Client: The target is PTS galactitol transporter subunit IIA, from bacteria: MSSETVQSGAPQSGTPVLRRKVTVVNTRGLHARAAAKLVTLAERYSACMNIVHDGQSVPACSIMGLMMLGAGKGSTITVEAEGWDAREALDGVAGLIEAGFHED

The starting nanobody, numbered sequentially, is: EVQLVESGGGLVQPGRSLTLSCAASGSTSAPYVDGWYRQAPGKQRELVAAIQDDISAYADSVKGRFTISRDNAKNSIYLQMNSLRPEDTALYYCARMWFGPSDILYWGQGTQVTVSS

The predicted pose of the binder on its target:
């Protein structure tokens, strides 16, 4: 019985995906330098991570994909993480976003 | 409001070079990123290059061959395409993504690049 799985839109079973919605708060949003910080942080974890905005999902390791999400100040984005350290990865990346990428 | 007009497409032989230009008009006070997409027959549109400030990024299929650049004084974006291959044949679009609470993606009409013997 797999009633305890974390819900996702893609995986069927056996691989829980953690999701957390966060709001972008810095003036420049998820611009190129912010995207670079996110990639650098995400690379410290083993978890596979995606960033979702307006129905578009991009890997957290793709600076080009992140740049073209268009996630500006006030945007709601979803951080997804899957893997043995998914909770730590999710908390770290969501925390960076909530801190405004340490800008402003 | 932003309008984007591409130019510079054409028919070229493999191994040759081509420069695409994109003239942007209008202005925004919000951050934005510029990019080039392409769509080959029977394939989905794909992002090939993006530029914001002094940071540029490329799809693996074009790294080392394509260079995106921007001239802020002319409000223009360029794509230098070297060592062209038949698989680069596509309709190329200039795009600008405005960063806001609701993202806005502006597209040009596209310029055709055909690489054929």
């Amino acid at each position: 019985m797999s009633s305890e799985t974390v819900q996702s839109g893609a995986p069927q079973s056996g691989t829980p995906v953690l999701r957390r919605k966060v709001t972008v708060v810095n003036t420049r949003g998820l611009h190129a330098r912010a995207a670079a910080k996110l990639v650098t942080l995400a690379e410290r974890y083993s978890a596979c991570m995606n960033i979702v905005h307006d129905g578009q999902s991009v890997p957290a390791c793709s600076i080009m994909g992140l740049m073209m999400l268009g996630a500006g100040k006030g945007s709601t984005i979803t951080v997804e993480a899957e893997g043995w350290d998914a909770r730590e990865a999710l908390d770290g990346v969501a925390g960076l976003i909530e801190a405004g990428f340490h800008e402003d | 409001e932003v309008q984007l007009v591409e130019s510079g497409g054409g028919l070229v032989q493999p191994g040759r070079s081509l420069t695409l230009s994109c003239a942007a008009s209008g202005s925004t006070s919000a951050p934005y990123v510029d990019g080039w997409y392409r769509q080959a027959p029977g394939k989905q549109r794909e992002l090939v290059a993006a530029i914001q400030d002094d940071i540029s990024a490329y799809a693996d299929s074009v790294k080392g061959r394509f260079t995106i650049s921007r001239d802020n004084a002319k409000n223009s974006i360029y794509l230098q395409m070297n060592s062209l291959r038949p698989e680069d044949t596509a309709l190329y679009y200039c795009a600008r993504m405005w960063f806001g609470p609701s993202d806005i993606l502006y597209w040009g009409q596209g310029t055709q690049v055909t690489v054929s013997s």

Consultant: Every structure and every effect on binding here is computed by a structure prediction model, and none is measured.

Client: What does A57->F do in the binder's CDR2?

Consultant: It scores far below the starting design, which remains the reference. A57 rests against target M64, whereas the mutant cannot be placed reliably on the target. The ring may be hard to accommodate, but there are no new contacts to confirm that.

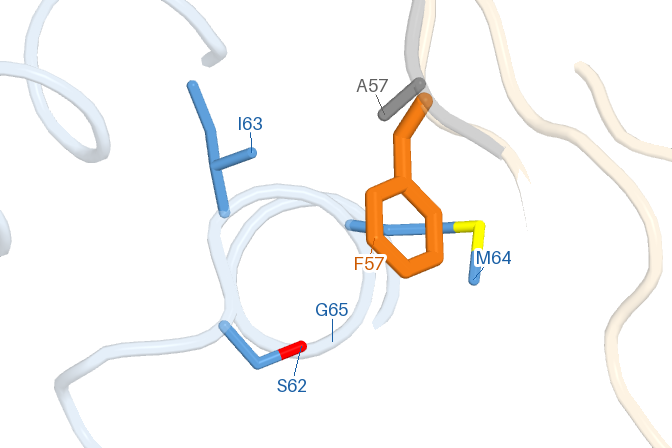
A57->F is laid onto the earlier pose near target I63 and M64, with the old side chain gray, the new one orange and target residues blue. In every panel, a dashed line is a polar contact in that particular model; only those that persist from model to model count as bonds in the text.

Client: And W98->L, in CDR3?

Consultant: It is predicted to be beneficial and becomes the reference. W98 only grazes target G70, and leucine has no lasting contact. Binder D103 also stops touching G70, so the contacts do not explain the gain.

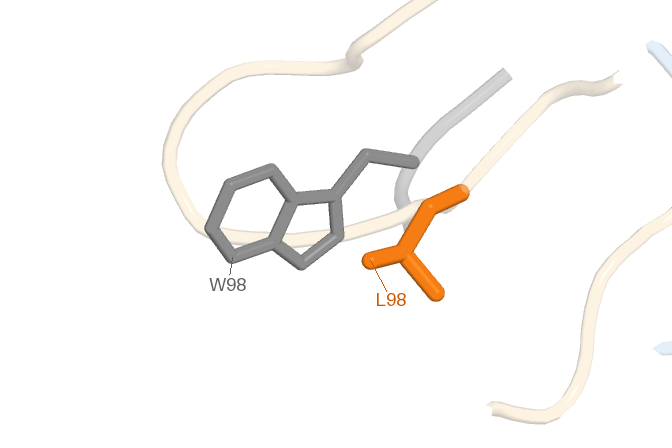
W98->L is shown with no target residue close enough to draw.

Client: How does Q52->S fare in CDR2?

Consultant: It scores far below the reference. Glutamine lies against target A32 and hydrogen-bonds to its backbone. Serine, probably too short to reach, loses both interactions and merely brushes target M67. Added packing of binder A50 against target M68 does not compensate.

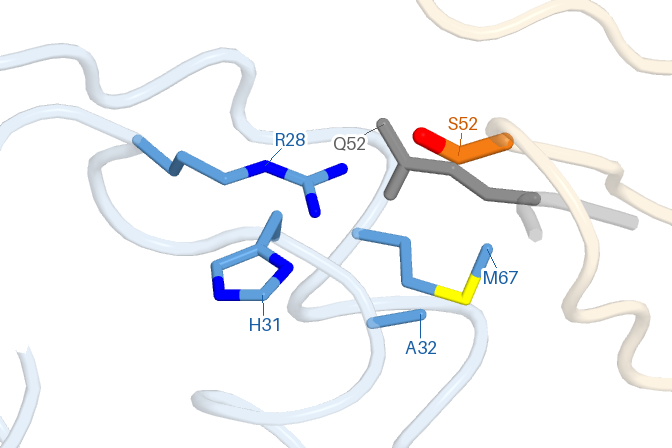
Q52->S is shown with target H31, A32 and M67.

Client: What about a larger residue there, Q52->F?

Consultant: That is predicted to be strongly deleterious too. No dependable pose emerges. Phenylalanine's side chain cannot form glutamine's hydrogen bond to target A32, so both replacements suggest that this polar link matters.

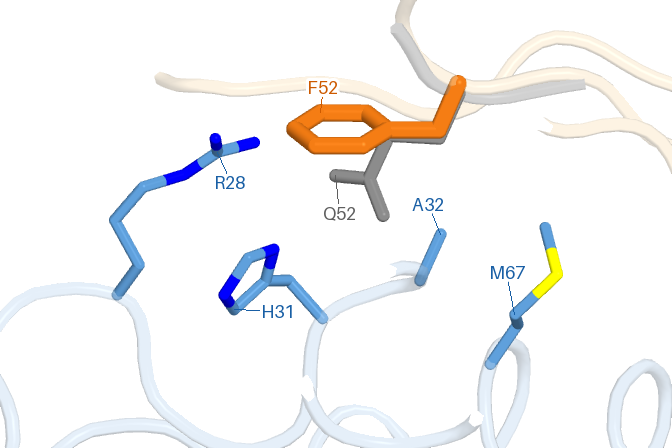
Q52->F is laid onto the earlier pose beside target H31, A32 and M67.

Client: What happens with A57->D?

Consultant: It is predicted to be neutral, and alanine stays. Aspartate keeps the contact with target M64, adds I63 and hydrogen-bonds to the backbone of both. Binder A50 gains packing with target M64 and M68, and binder D53 a salt bridge to target R33. The cost of taking a charge out of water may offset these gains.

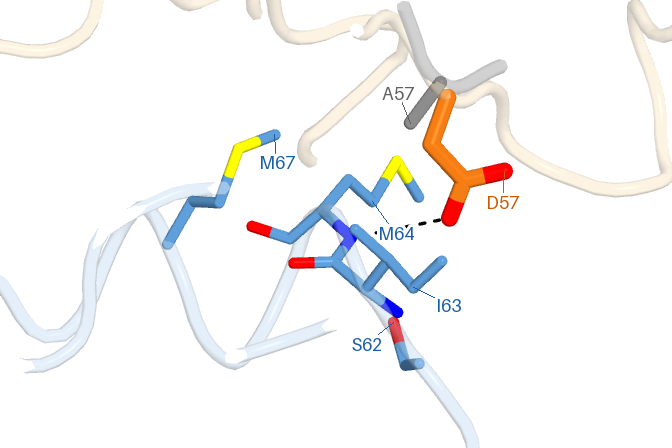
A57->D is shown with target S62, I63, M64 and M67.

Client: And D54->W in the binder's CDR2?

Consultant: This mutant falls far below the reference. The aspartate forms a salt bridge with target R33, while tryptophan finds no steady partner. Losing that charge pair is the likely cause.

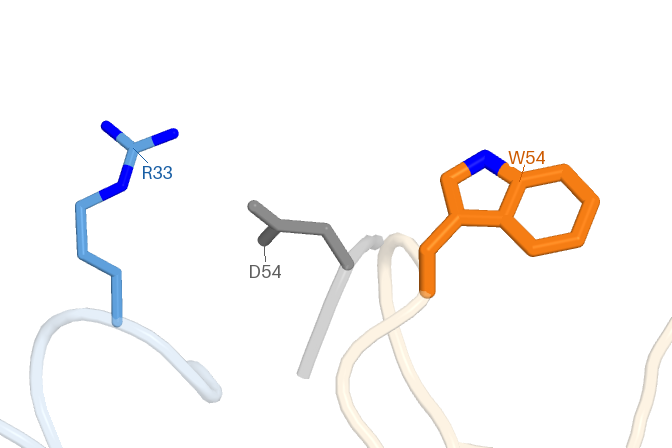
Binder D54->W is shown beside target R33.

Client: Next door, what does I55->M do?

Consultant: It is predicted to be deleterious, with some doubt, and is not kept. Isoleucine sits against target A32, and methionine touches both A32 and R33. The wider contact brings no evident benefit, perhaps because a flexible chain costs more to hold still.

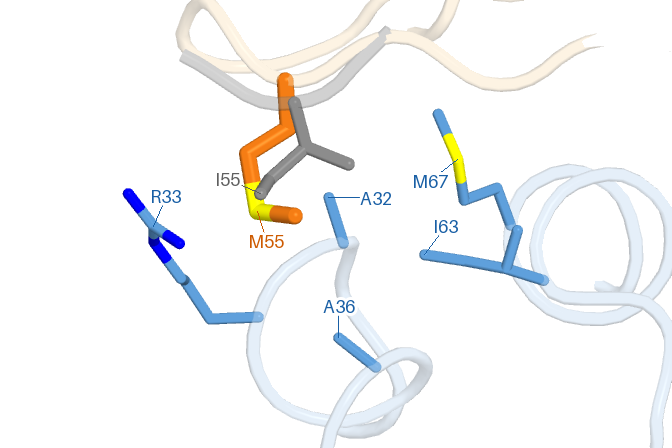
I55->M is shown with target A32, R33 and A36.

Client: How about D53->W in the same loop?

Consultant: It scores far below the reference. Binder D53 pairs with the positive charge of target R28, and with tryptophan the model settles on no clear arrangement. As at binder position 54, an acid seems to suit the nearby arginine better than a bulky ring.

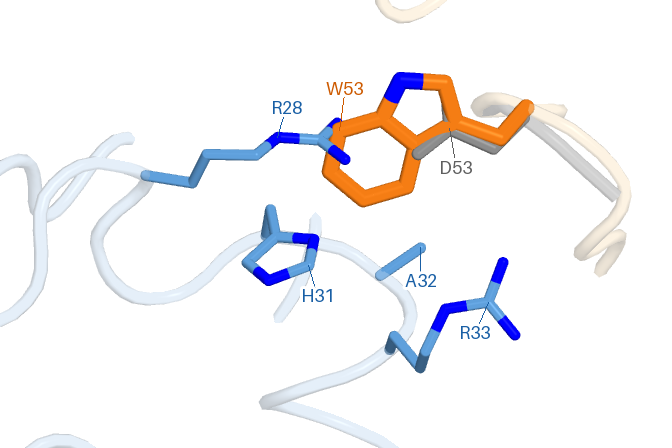
D53->W is laid onto the earlier pose near target R28, H31 and R33.

Client: Back at position 57, what of A57->V?

Consultant: The prediction is strongly deleterious. Alanine's contact with target M64 gives way to an uncertain pose. Size alone is an unlikely reason, since aspartate is tolerated; valine's branching or lack of a polar group may matter.

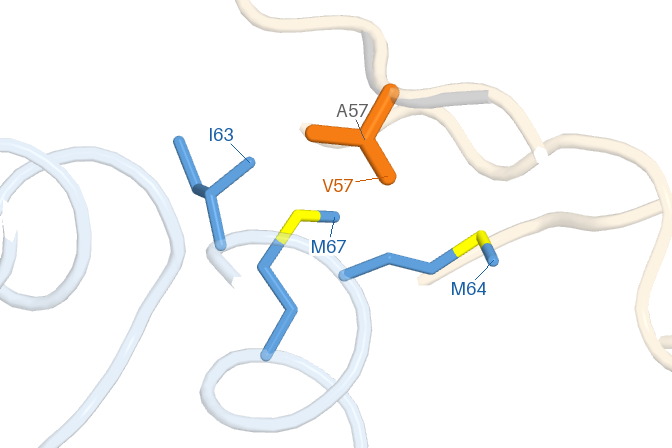
A57->V is laid onto the earlier pose beside target I63, M64 and M67.

Client: And A57->L?

Consultant: It also scores far below the reference. Again there is no trustworthy pose to compare with alanine's packing on target M64. Although the neighboring target side chains are hydrophobic, purely nonpolar bulk appears to fit poorly here.

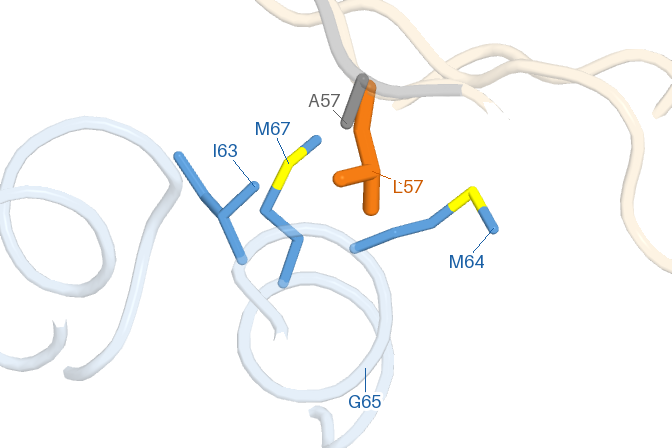
A57->L is laid onto the earlier pose near target I63, M64, G65 and M67.

Client: What does Q52->D give?

Consultant: It scores below the reference, so glutamine stays. Aspartate retains the hydrogen bond to the target A32 backbone but packs against M67 instead of A32. Binder A50 gains contact with target M67 and M68, and the binder G100 backbone bonds to target S75. Keeping the A32 bond may be why the loss is milder than with serine or phenylalanine.

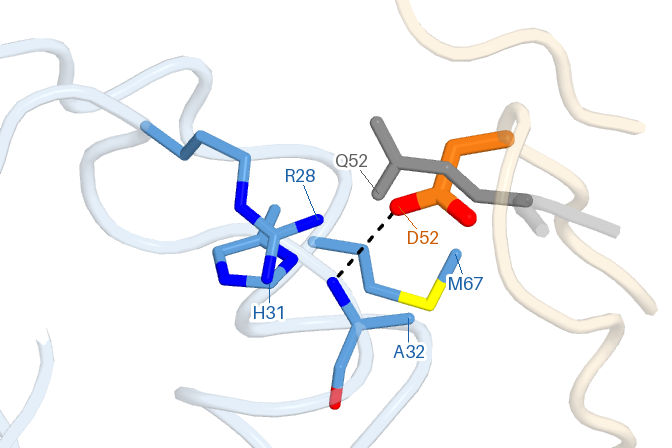
Q52->D is shown with target H31, A32 and M67.

Client: In CDR1, what about P31->D?

Consultant: This mutant scores above the reference and takes its place, carrying W98->L along. Proline hardly reaches target R28, whereas aspartate forms a salt bridge with it, and the binder A30 backbone adds a hydrogen bond to the same arginine. A second acid near R28, alongside binder D53, plausibly accounts for the gain.

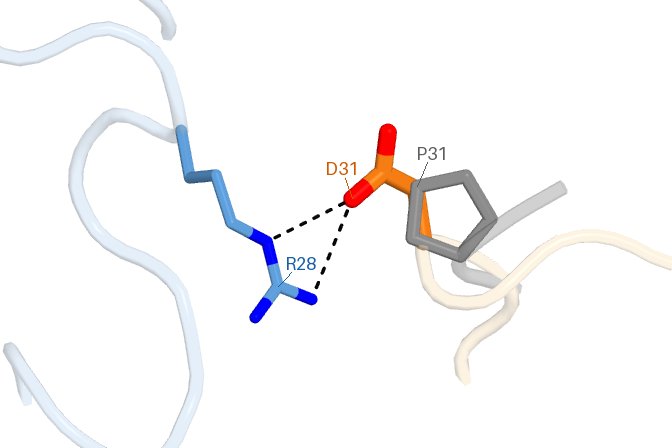
P31->D is shown beside target R28.

Client: And D103->G in CDR3?

Consultant: The replacement is predicted to be beneficial and joins the reference. D103 has no stable contact at this stage, while the glycine backbone hydrogen-bonds to target D54. In the starting design these two acids lie close, so relief of repulsion may contribute. Binder V33 gains packing with target M67 and M68, and binder Y37 with M68, though binder F99 leaves M68 and the bond from binder A30 to target R28 disappears.

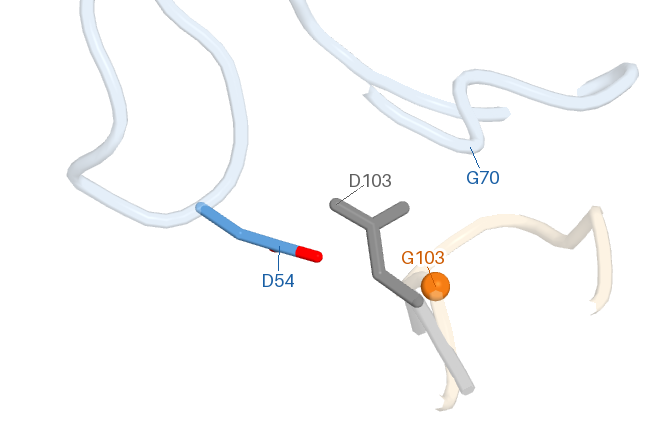
D103->G is shown near target D54 and G70, with the old binder laid onto the new pose.

Client: Further along CDR3, how does L105->F do?

Consultant: It scores below the reference and is dropped. Leucine just skims target M68, phenylalanine presses against it, and the binder G100 backbone gains a bond to target S75. These added contacts leave the decline unexplained.

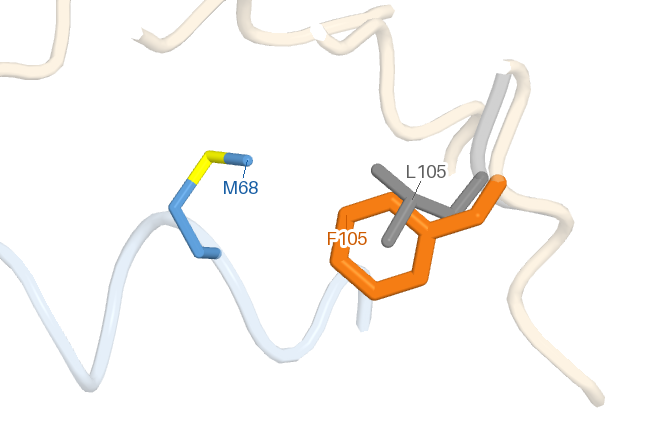
L105->F is shown beside target M68.

Client: What about M97->D, also in CDR3?

Consultant: It is predicted to be strongly deleterious. Methionine spans target M68, L69 and G70, but aspartate reaches only M68, and binder G103 loses its bond to target D54. A short, charged side chain probably matches this largely nonpolar stretch poorly.

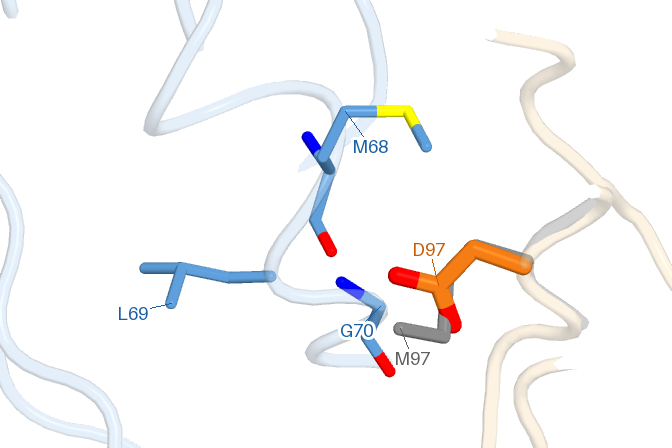
M97->D is shown with target M68, L69 and G70.

Client: And A57->Y?

Consultant: It scores about level with the reference, so alanine is retained. Tyrosine extends the contact from target M64 to I63 and M67, and binder A50 also meets M64. Meanwhile binder Q52 loses its packing with target A32, and binder F99 with target A71, so the changes may cancel. The contrast with phenylalanine cannot be assigned to the hydroxyl alone, because the reference differs too.

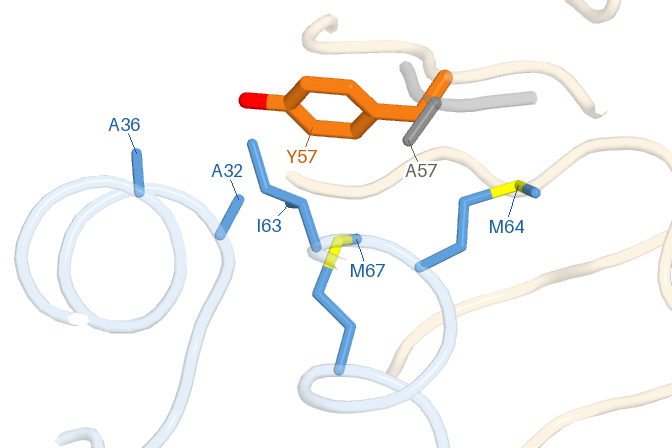
A57->Y is shown with target A32, I63, M64 and M67.

Client: Which design ranks highest overall?

Consultant: W98->L + P31->D + D103->G, which scores far above the start and has a confidently predicted interface: EVQLVESGGGLVQPGRSLTLSCAASGSTSADYVDGWYRQAPGKQRELVAAIQDDISAYADSVKGRFTISRDNAKNSIYLQMNSLRPEDTALYYCARMLFGPSGILYWGQGTQVTVSS

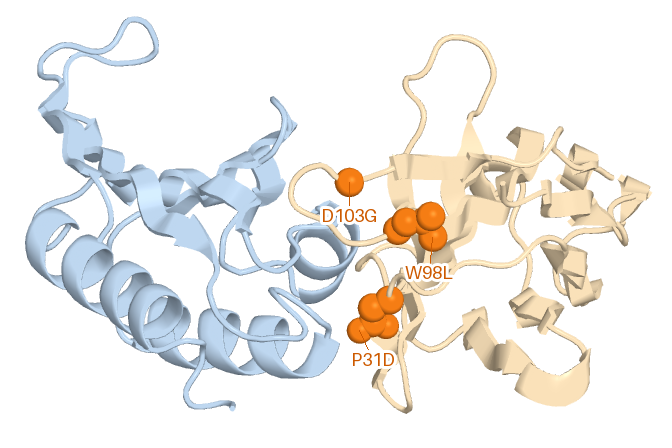
The whole final complex shows the target in pale blue, the binder in pale orange and the side chains of W98->L + P31->D + D103->G as orange spheres.

Client: So what does this target want from a binder?

Consultant: The predictions favor acids facing its arginines: binder D31 and D53 for target R28, and binder D54, whose bridge to target R33 appears in an earlier reference though not in the final model. They also favor glutamine at binder position 52, bonded to the target A32 backbone, and probably isoleucine at 55.

The target's methionine patch, M64, M67 and M68, is covered by largely nonpolar side chains from binder V33, Y37, L47, A50, A57 and M97. Of these, only 57 and 97 are varied. Alanine suffices at 57, where aspartate and tyrosine are tolerated, and methionine is much preferred to aspartate at 97. Binder F99 and the G100 backbone engage the target loop around G70 to G72, although neither is tested by replacement. Nearby in the binder, leucine is favored over tryptophan at 98, and glycine at 103.

The predictions argue against tryptophan in place of the acids at binder 53 and 54, serine, phenylalanine or aspartate at 52, and valine, leucine or phenylalanine at 57. They also disfavor phenylalanine at 105 and an aspartate at 103, close to the target's own D54.